Student: The target is ParE, a plasmid stabilization protein from the Chryseobacterium group, and the binder is a nanobody. Residues in each are numbered sequentially along the chain shown.
Target sequence: MKKVEWTLRAKKEFDNTFNYWINHNKSDIYSQKLLDETLRKVNLIAENPLVGEVVFRNSRRVLVLENFSVVYRPTKNIIKINAFFDNRRDPKAL
Starting nanobody: QVQLQESGGGLVQAGGSLRLSCAASGNSFSVFARGWYRQAPGKEREFVAAILFGGSTAYADSVKGRFTISRDNAKNTVYLQMNSLKPEDTAVYYCASIFTGYWGQGTQVTVSS
What kind of protein is ParE, and where does the nanobody sit?

Tutor: ParE proteins are typically the toxin half of a toxin-antitoxin pair. The site is mostly helical, with a strand and the chain's start alongside. Its greasy residues include W6, F14, F18, L35, L39 and V42, and charged ones lie among them: K11, D15, D28 and D36. In the starting model, the binder's L52 packs against the target's F14, D15 and F18, its F99 against W6, K11 and F14, and its K64 forms a salt bridge with D28. Everything said here about binding, structures and outcomes alike, comes from computed predictions, not measurements.

Student: The first candidate carries I to P at position 98, in CDR3. What happens?

Tutor: I98 packs against the target's L35. The mutation is predicted to be deleterious, so the start remains the incumbent. P98 still touches L35, but the binder's F47 loses that residue and Y102 loses the target's M1. Proline's rigidity may disturb the loop around it.

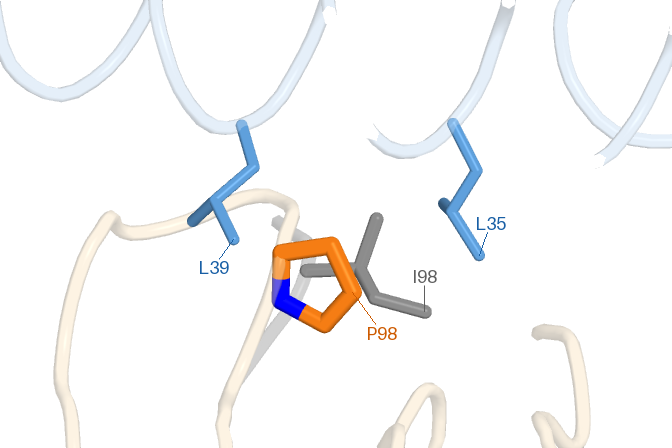
I98P, old side chain gray and new one orange, with the target's L35 and L39 in blue. Here and below, any dashes link polar atoms that lie close in one sampled model; a bond that most other predictions lack is treated as absent in the text.

Student: Next is T to L at position 100, also in CDR3.

Tutor: T100 only grazes the target's V4 and V42. This candidate too is predicted to be deleterious, and the incumbent stays. L100 grazes the same two residues, so the contacts don't explain the result.

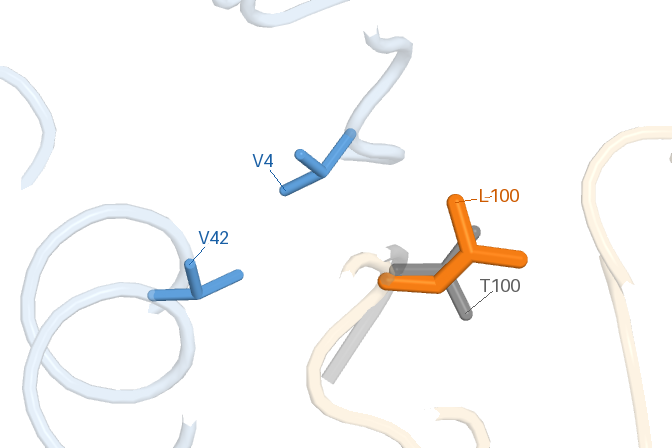
T100L beside the target's V4 and V42.

Student: Now two CDR2 mutations together: L to P at position 52 and Y to F at position 59.

Tutor: L52 packs against the target's F14, D15 and F18, while Y59 makes backbone hydrogen bonds to D28 and Q32. Together the mutations are predicted to be deleterious, and the incumbent is unchanged. P52 keeps only F18, F59 keeps only the bond to D28, and F47 loses L35. Proline probably fills the greasy patch less well, though the pair can't be separated.

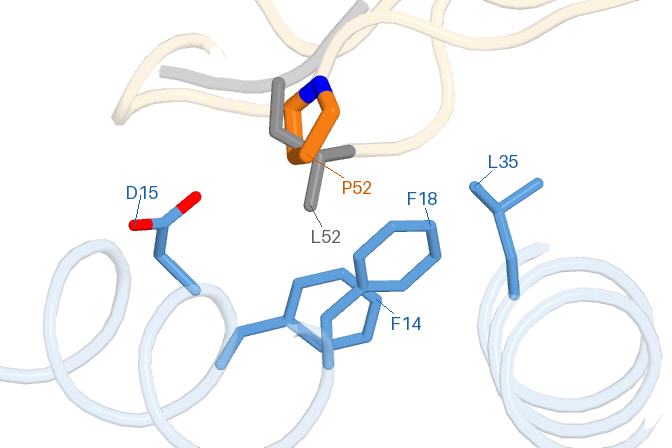
L52P beside the target's F14, D15, F18 and L35.

Student: What if Y to F at position 59 comes with F to Y at position 99 instead?

Tutor: In the incumbent, F99 packs against the target's W6, K11 and F14 and has a backbone hydrogen bond to W6; Y59 is as before. The prediction is neutral, so nothing is carried forward. F59 keeps both backbone bonds. Y99 loses F14 but gains a hydrogen bond to D15, a polar gain that may offset the greasy loss.

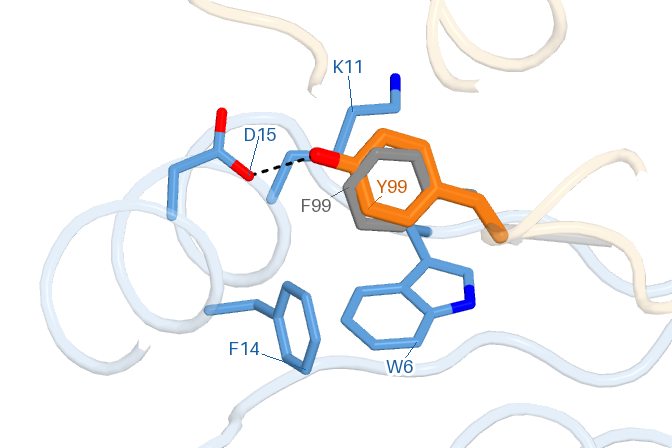
F99Y beside the target's W6, K11, F14 and D15.

Student: The next candidate pairs S to D at position 30, in CDR1, with F to K at position 53, in CDR2.

Tutor: S30 has no steady target contact. F53 packs against the target's L8 and K11, with a backbone hydrogen bond to D15. The pair is predicted to be beneficial, and this candidate becomes the incumbent. D30 forms a salt bridge with K11, while K53 has no steady contact. Opposite charges meeting at K11 are a likely reason, but the two mutations' shares are unknown.

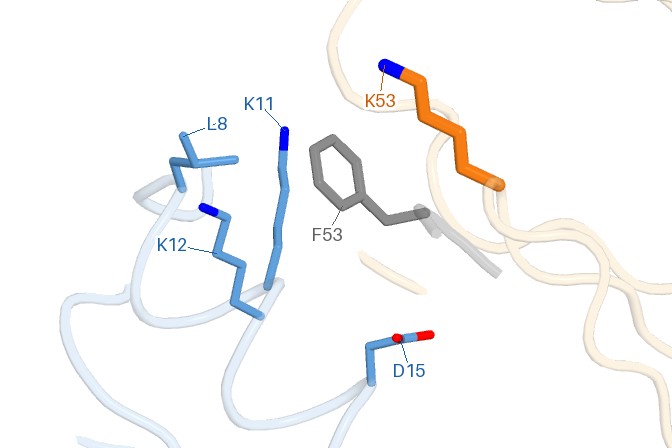
F53K beside the target's L8, K11, K12 and D15.

Student: On that design, try A to F at position 33 with S to N at position 56.

Tutor: A33 has no steady target contact; S56 packs against the target's F18 and hydrogen-bonds to N19. The combination is predicted to be strongly deleterious, and the incumbent holds. F33 reaches L35 and N56 keeps N19 but drops F18. Elsewhere, Y37 loses D36 and G101 loses its backbone bond to N43. The bulk of F33 may be crowding its neighbors, though N56 could share the blame.

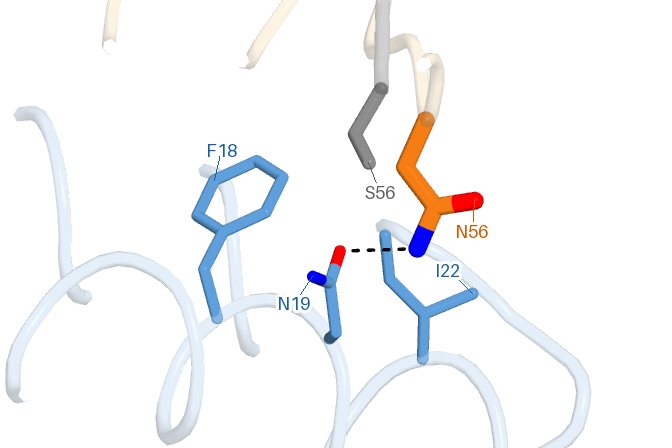
S56N beside the target's F18, N19 and I22.

Student: Does A to W at position 50 do any better?

Tutor: A50 is a small residue packed against the target's L35. The change is predicted to be highly deleterious and is dropped. The model cannot place this variant with any confidence, so there are no new contacts to interpret. Tryptophan is probably too large for the space alanine occupies.

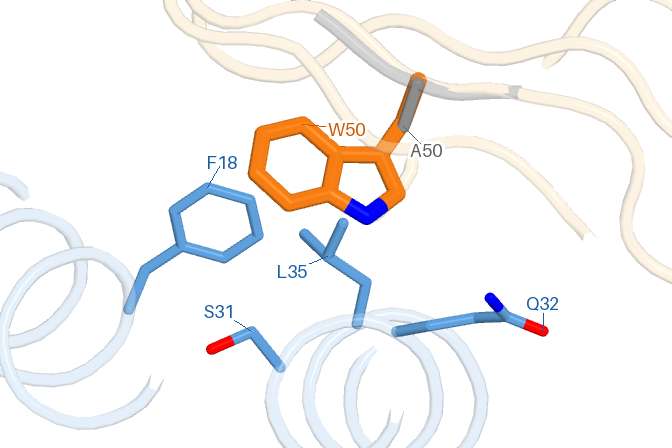
A50W laid onto the earlier design's pose, with the target's F18, S31, Q32 and L35.

Student: And G to V at position 101?

Tutor: G101 offers the target's N43 a backbone hydrogen bond. Replacing it with valine is predicted to be strongly deleterious, leaving the incumbent in place. V101 packs against V4, but the N43 bond goes, Y37 loses D36 and F47 loses Q32. One small greasy contact may not repay those losses.

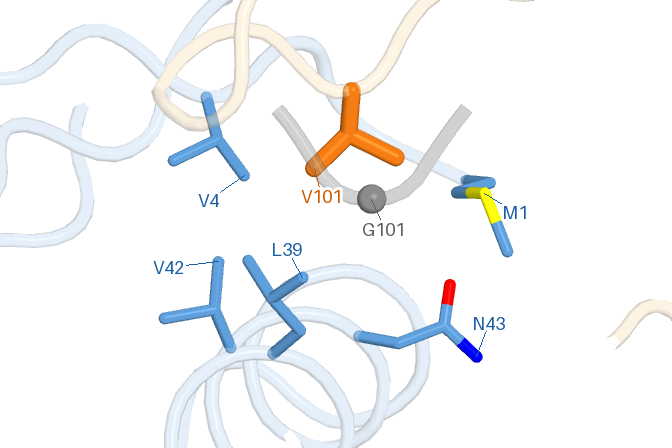
G101V beside the target's M1, V4, L39, V42 and N43.

Student: Position 56 again, this time S to W alone.

Tutor: S56 packs against the target's F18 and hydrogen-bonds to N19. Here as well the prediction is strongly deleterious, and the incumbent survives. W56 keeps both partners and even packs on N19, so the listed contacts don't account for the drop. Its bulk may be poorly tolerated.

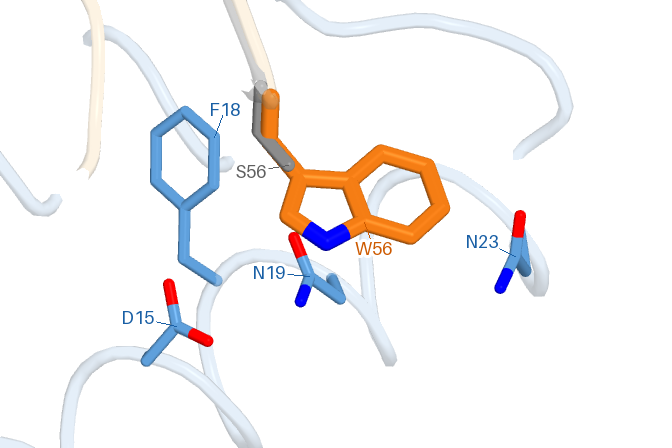
S56W beside the target's D15, F18, N19 and N23.

Student: Next, D to S at position 30 comes with L to N at position 52.

Tutor: D30 holds the salt bridge with the target's K11, and L52 packs against F14, D15 and F18. Predicted outcome: strongly deleterious, with no change of incumbent. S30 touches nothing steadily. N52 gains a hydrogen bond to N19 but loses F14, and the backbone bonds from F99 to W6 and G101 to N43 vanish. Losing a charge pair and putting a polar side chain on a greasy patch both plausibly hurt.

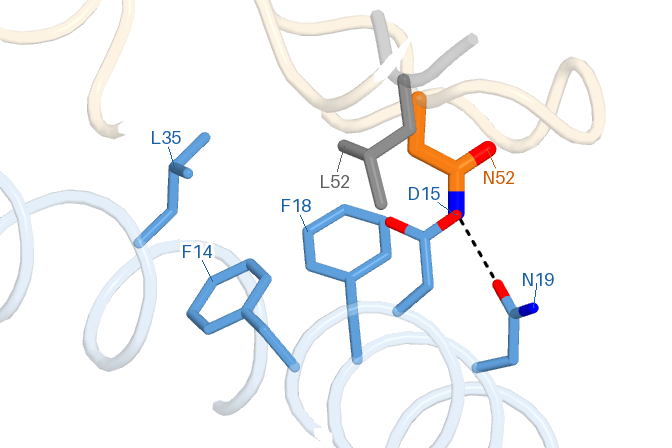
L52N beside the target's F14, D15, F18, N19 and L35.

Student: What about A to L at position 58?

Tutor: A58 packs against the target's F18, D28 and Q32. The larger residue is predicted to be severely deleterious, and the incumbent stays. L58 keeps those contacts and adds S31, yet Y37 loses D36, L52 loses D15 and Y59 loses its backbone bond to D28. The extra bulk seems to cost the neighbors more than it gains.

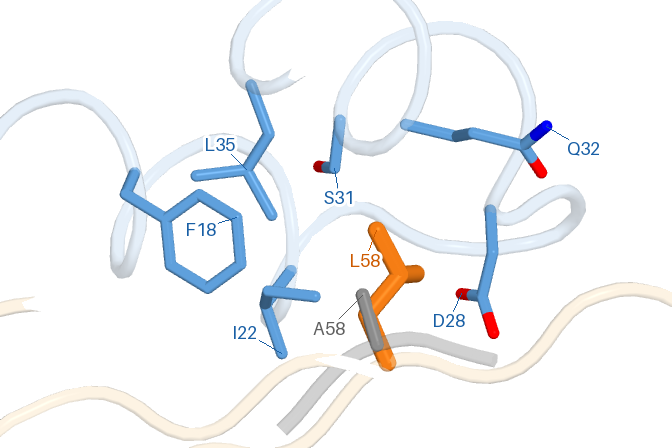
A58L beside the target's F18, I22, D28, S31, Q32 and L35.

Student: Now A to F at position 33 together with F to L at position 99.

Tutor: A33 still has no steady contact, and F99 packs against the target's W6, K11 and F14 with its backbone bond to W6. This pair is predicted to be strongly deleterious and goes no further. F33 packs on F14. L99 keeps the backbone bond, W6 and F14, and adds L35, T38 and L39. Since L99's own contacts look good, crowding by F33 is the likelier fault, but this candidate cannot prove it.

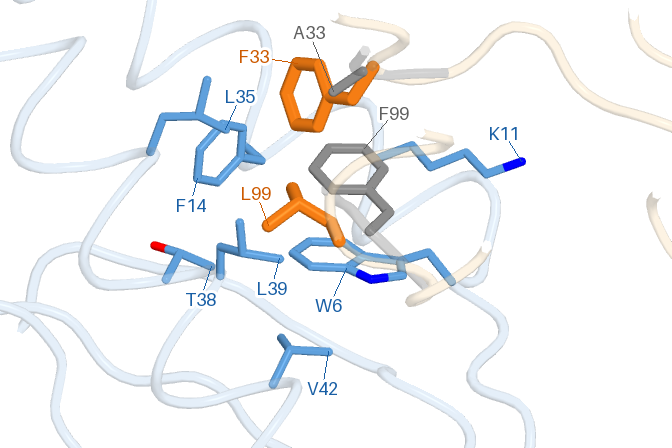
F99L and A33F beside the target's W6, K11, F14, L35, T38, L39 and V42.

Student: Another pair: T to I at position 57 and G to L at position 101.

Tutor: T57 lies only lightly against the target's F18, I22 and D28, while G101 has its backbone bond to N43. The prediction is beneficial, and the candidate becomes the incumbent. I57 stays just as lightly placed. L101 gives up the bond but packs on V42 and N43, and F32 now packs on W6 and F14. Leucine's greater reach than valine's may matter at 101, though I57 could contribute.

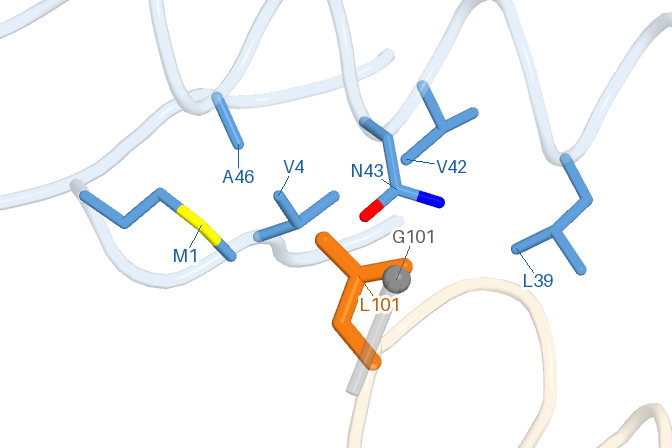
G101L beside the target's M1, V4, L39, V42, N43 and A46.

Student: With that in place, does F to L at position 99 work by itself?

Tutor: F99 now packs against the target's W6, F14, L35, T38 and L39, keeping its backbone bond to W6. On its own, the mutation is predicted to be beneficial, and L99 joins the incumbent. It keeps every one of those contacts, while F47 loses L35. The contact list therefore doesn't explain the gain; a smaller greasy side chain may simply fit more easily.

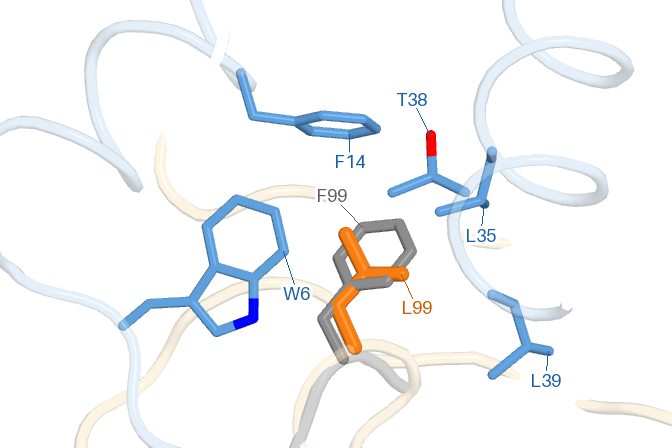
F99L beside the target's W6, F14, L35, T38 and L39.

Student: Next come F to Y at position 32 and T to V at position 100.

Tutor: F32 packs against the target's W6, K11 and F14; T100 merely brushes V4 and W6. Together they are predicted to be strongly deleterious, so the incumbent remains. Y32 moves to L8, K11, K12 and D15, V100 changes little, and L99 loses L35, T38 and L39. Tyrosine's polar hydroxyl probably suits the greasy W6 and F14 less well than phenylalanine does.

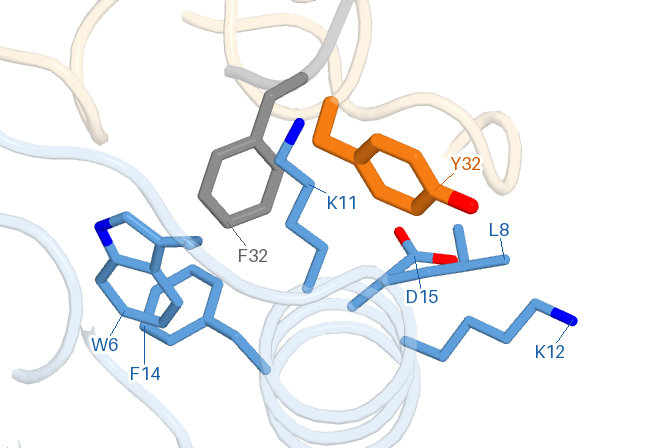
F32Y beside the target's W6, L8, K11, K12, F14 and D15.

Student: And L to Y at position 99?

Tutor: L99 packs against the target's W6, F14, L35, T38 and L39. Tyrosine is predicted to be strongly deleterious here, and L99 stays. Y99 keeps the backbone bond to W6 but packs only on W6 and K11, and F32 loses all its packing. A larger, more polar side chain seems to give up much of the greasy contact.

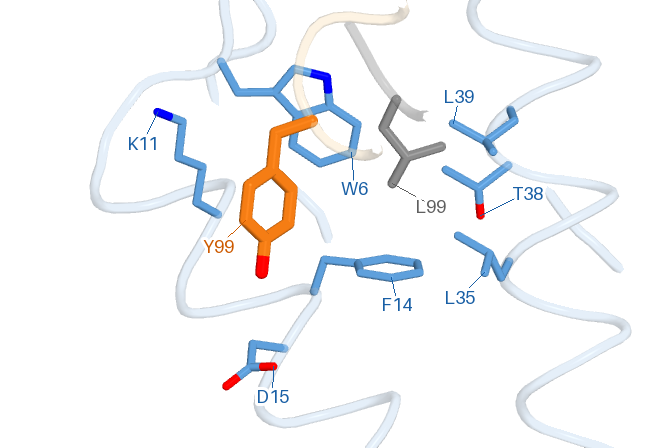
L99Y beside the target's W6, K11, F14, D15, L35, T38 and L39.

Student: Try I to D at position 57 with L to A at position 101.

Tutor: I57 sits lightly near the target's F18, I22 and D28, and L101 packs against V4, V42 and N43. The pair is predicted to be strongly deleterious; the incumbent is kept. A101 holds only N43, and F32 loses W6 and F14. Alanine's short side chain offers less to pack, and D57 puts a negative charge near D28, so either could be responsible.

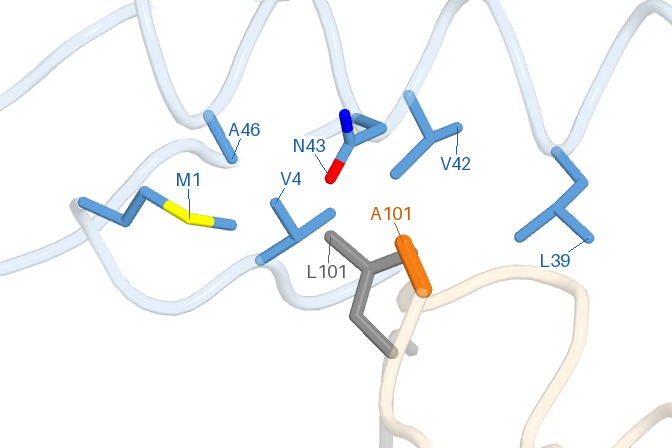
L101A beside the target's M1, V4, L39, V42, N43 and A46.

Student: What about L to K at position 52 with G to M at position 54?

Tutor: L52 packs against the target's F14, D15 and F18, and G54 makes a backbone hydrogen bond to D15. The result is predicted to be strongly deleterious, and the incumbent stands. The whole pose shifts: K52 forms a salt bridge with D36, M54 packs on F18, D28 and Q32, and D30 loses K11. The new charge pair apparently doesn't compensate for the disrupted arrangement.

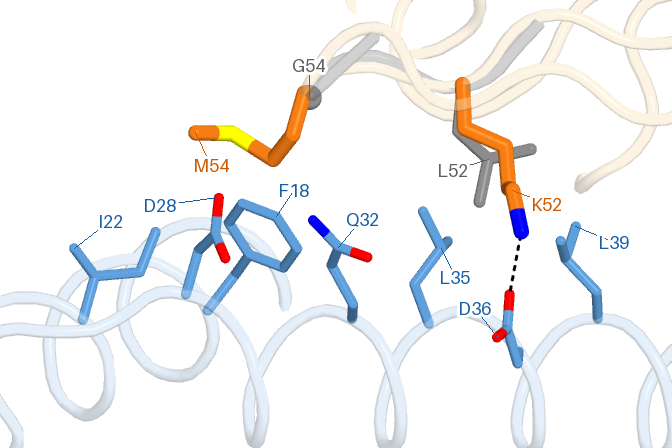
L52K and G54M, with the old binder laid onto the new pose, beside the target's F18, I22, D28, Q32, L35, D36 and L39.

Student: Then S to L at position 56 with L to M at position 99.

Tutor: S56 packs against the target's F18 and hydrogen-bonds to N19; L99 has its five packing partners and the backbone bond to W6. The pair is predicted to be strongly deleterious and is not carried forward. L56 keeps packing but loses the hydrogen bond, which a greasy side chain cannot make. M99 loses only L39. The lost polar contact may matter most, but the pair leaves that open.

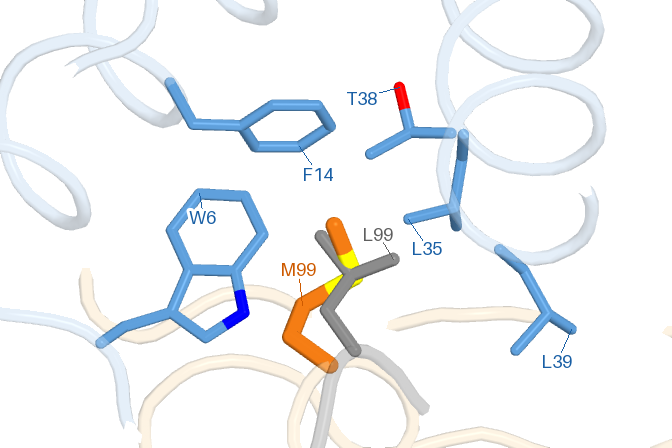
L99M beside the target's W6, F14, L35, T38 and L39.

Student: Which design is best overall?

Tutor: The incumbent carrying D30, K53, I57, L99 and L101, which is predicted to be far better than the start.
Final nanobody: QVQLQESGGGLVQAGGSLRLSCAASGNSFDVFARGWYRQAPGKEREFVAAILKGGSIAYADSVKGRFTISRDNAKNTVYLQMNSLKPEDTAVYYCASILTLYWGQGTQVTVSS

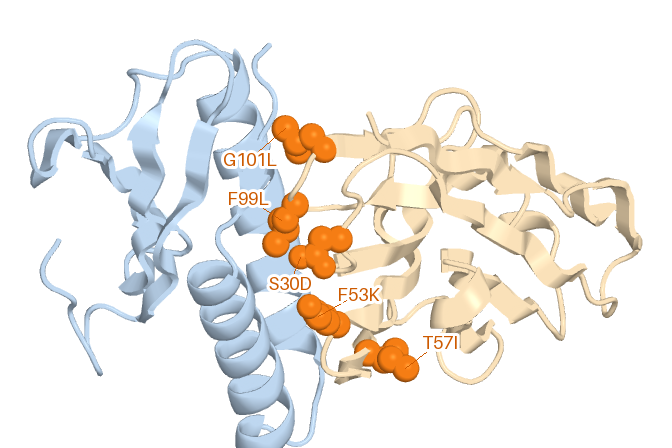
The whole final complex, target pale blue and binder pale orange, with the side chains that differ from the start as orange spheres.

Student: So what does this target want from a binder?

Tutor: The predictions favor greasy side chains over its greasy surface. Leucine is preferred at 99, where tyrosine fares much worse, and at 101, where it packs on V4, V42 and N43; its arrival there came with I57. Keep F32 on W6 and F14, L52 on F14 and F18, and I98 on L35 and L39. Every replacement tried at 52 scored worse, though always with a partner mutation.

Charge and polarity matter at the edges. An acid at 30 can pair with K11, although its benefit was never isolated. K64 pairs with D28, and S56 serves N19 while packing on F18; asparagine, tryptophan and leucine there all did worse, only tryptophan alone. Y59 reaches D28 and Q32 through its backbone, and phenylalanine was tolerated there in one neutral pair.

Avoid bulk where the binder is tight: tryptophan at 50 and leucine at 58 are each predicted to be harmful alone, and phenylalanine at 33 is suspect from two failed pairs. Avoid proline at 98 too. And don't judge by contact counts: several candidates keep their contacts and are still predicted to bind worse.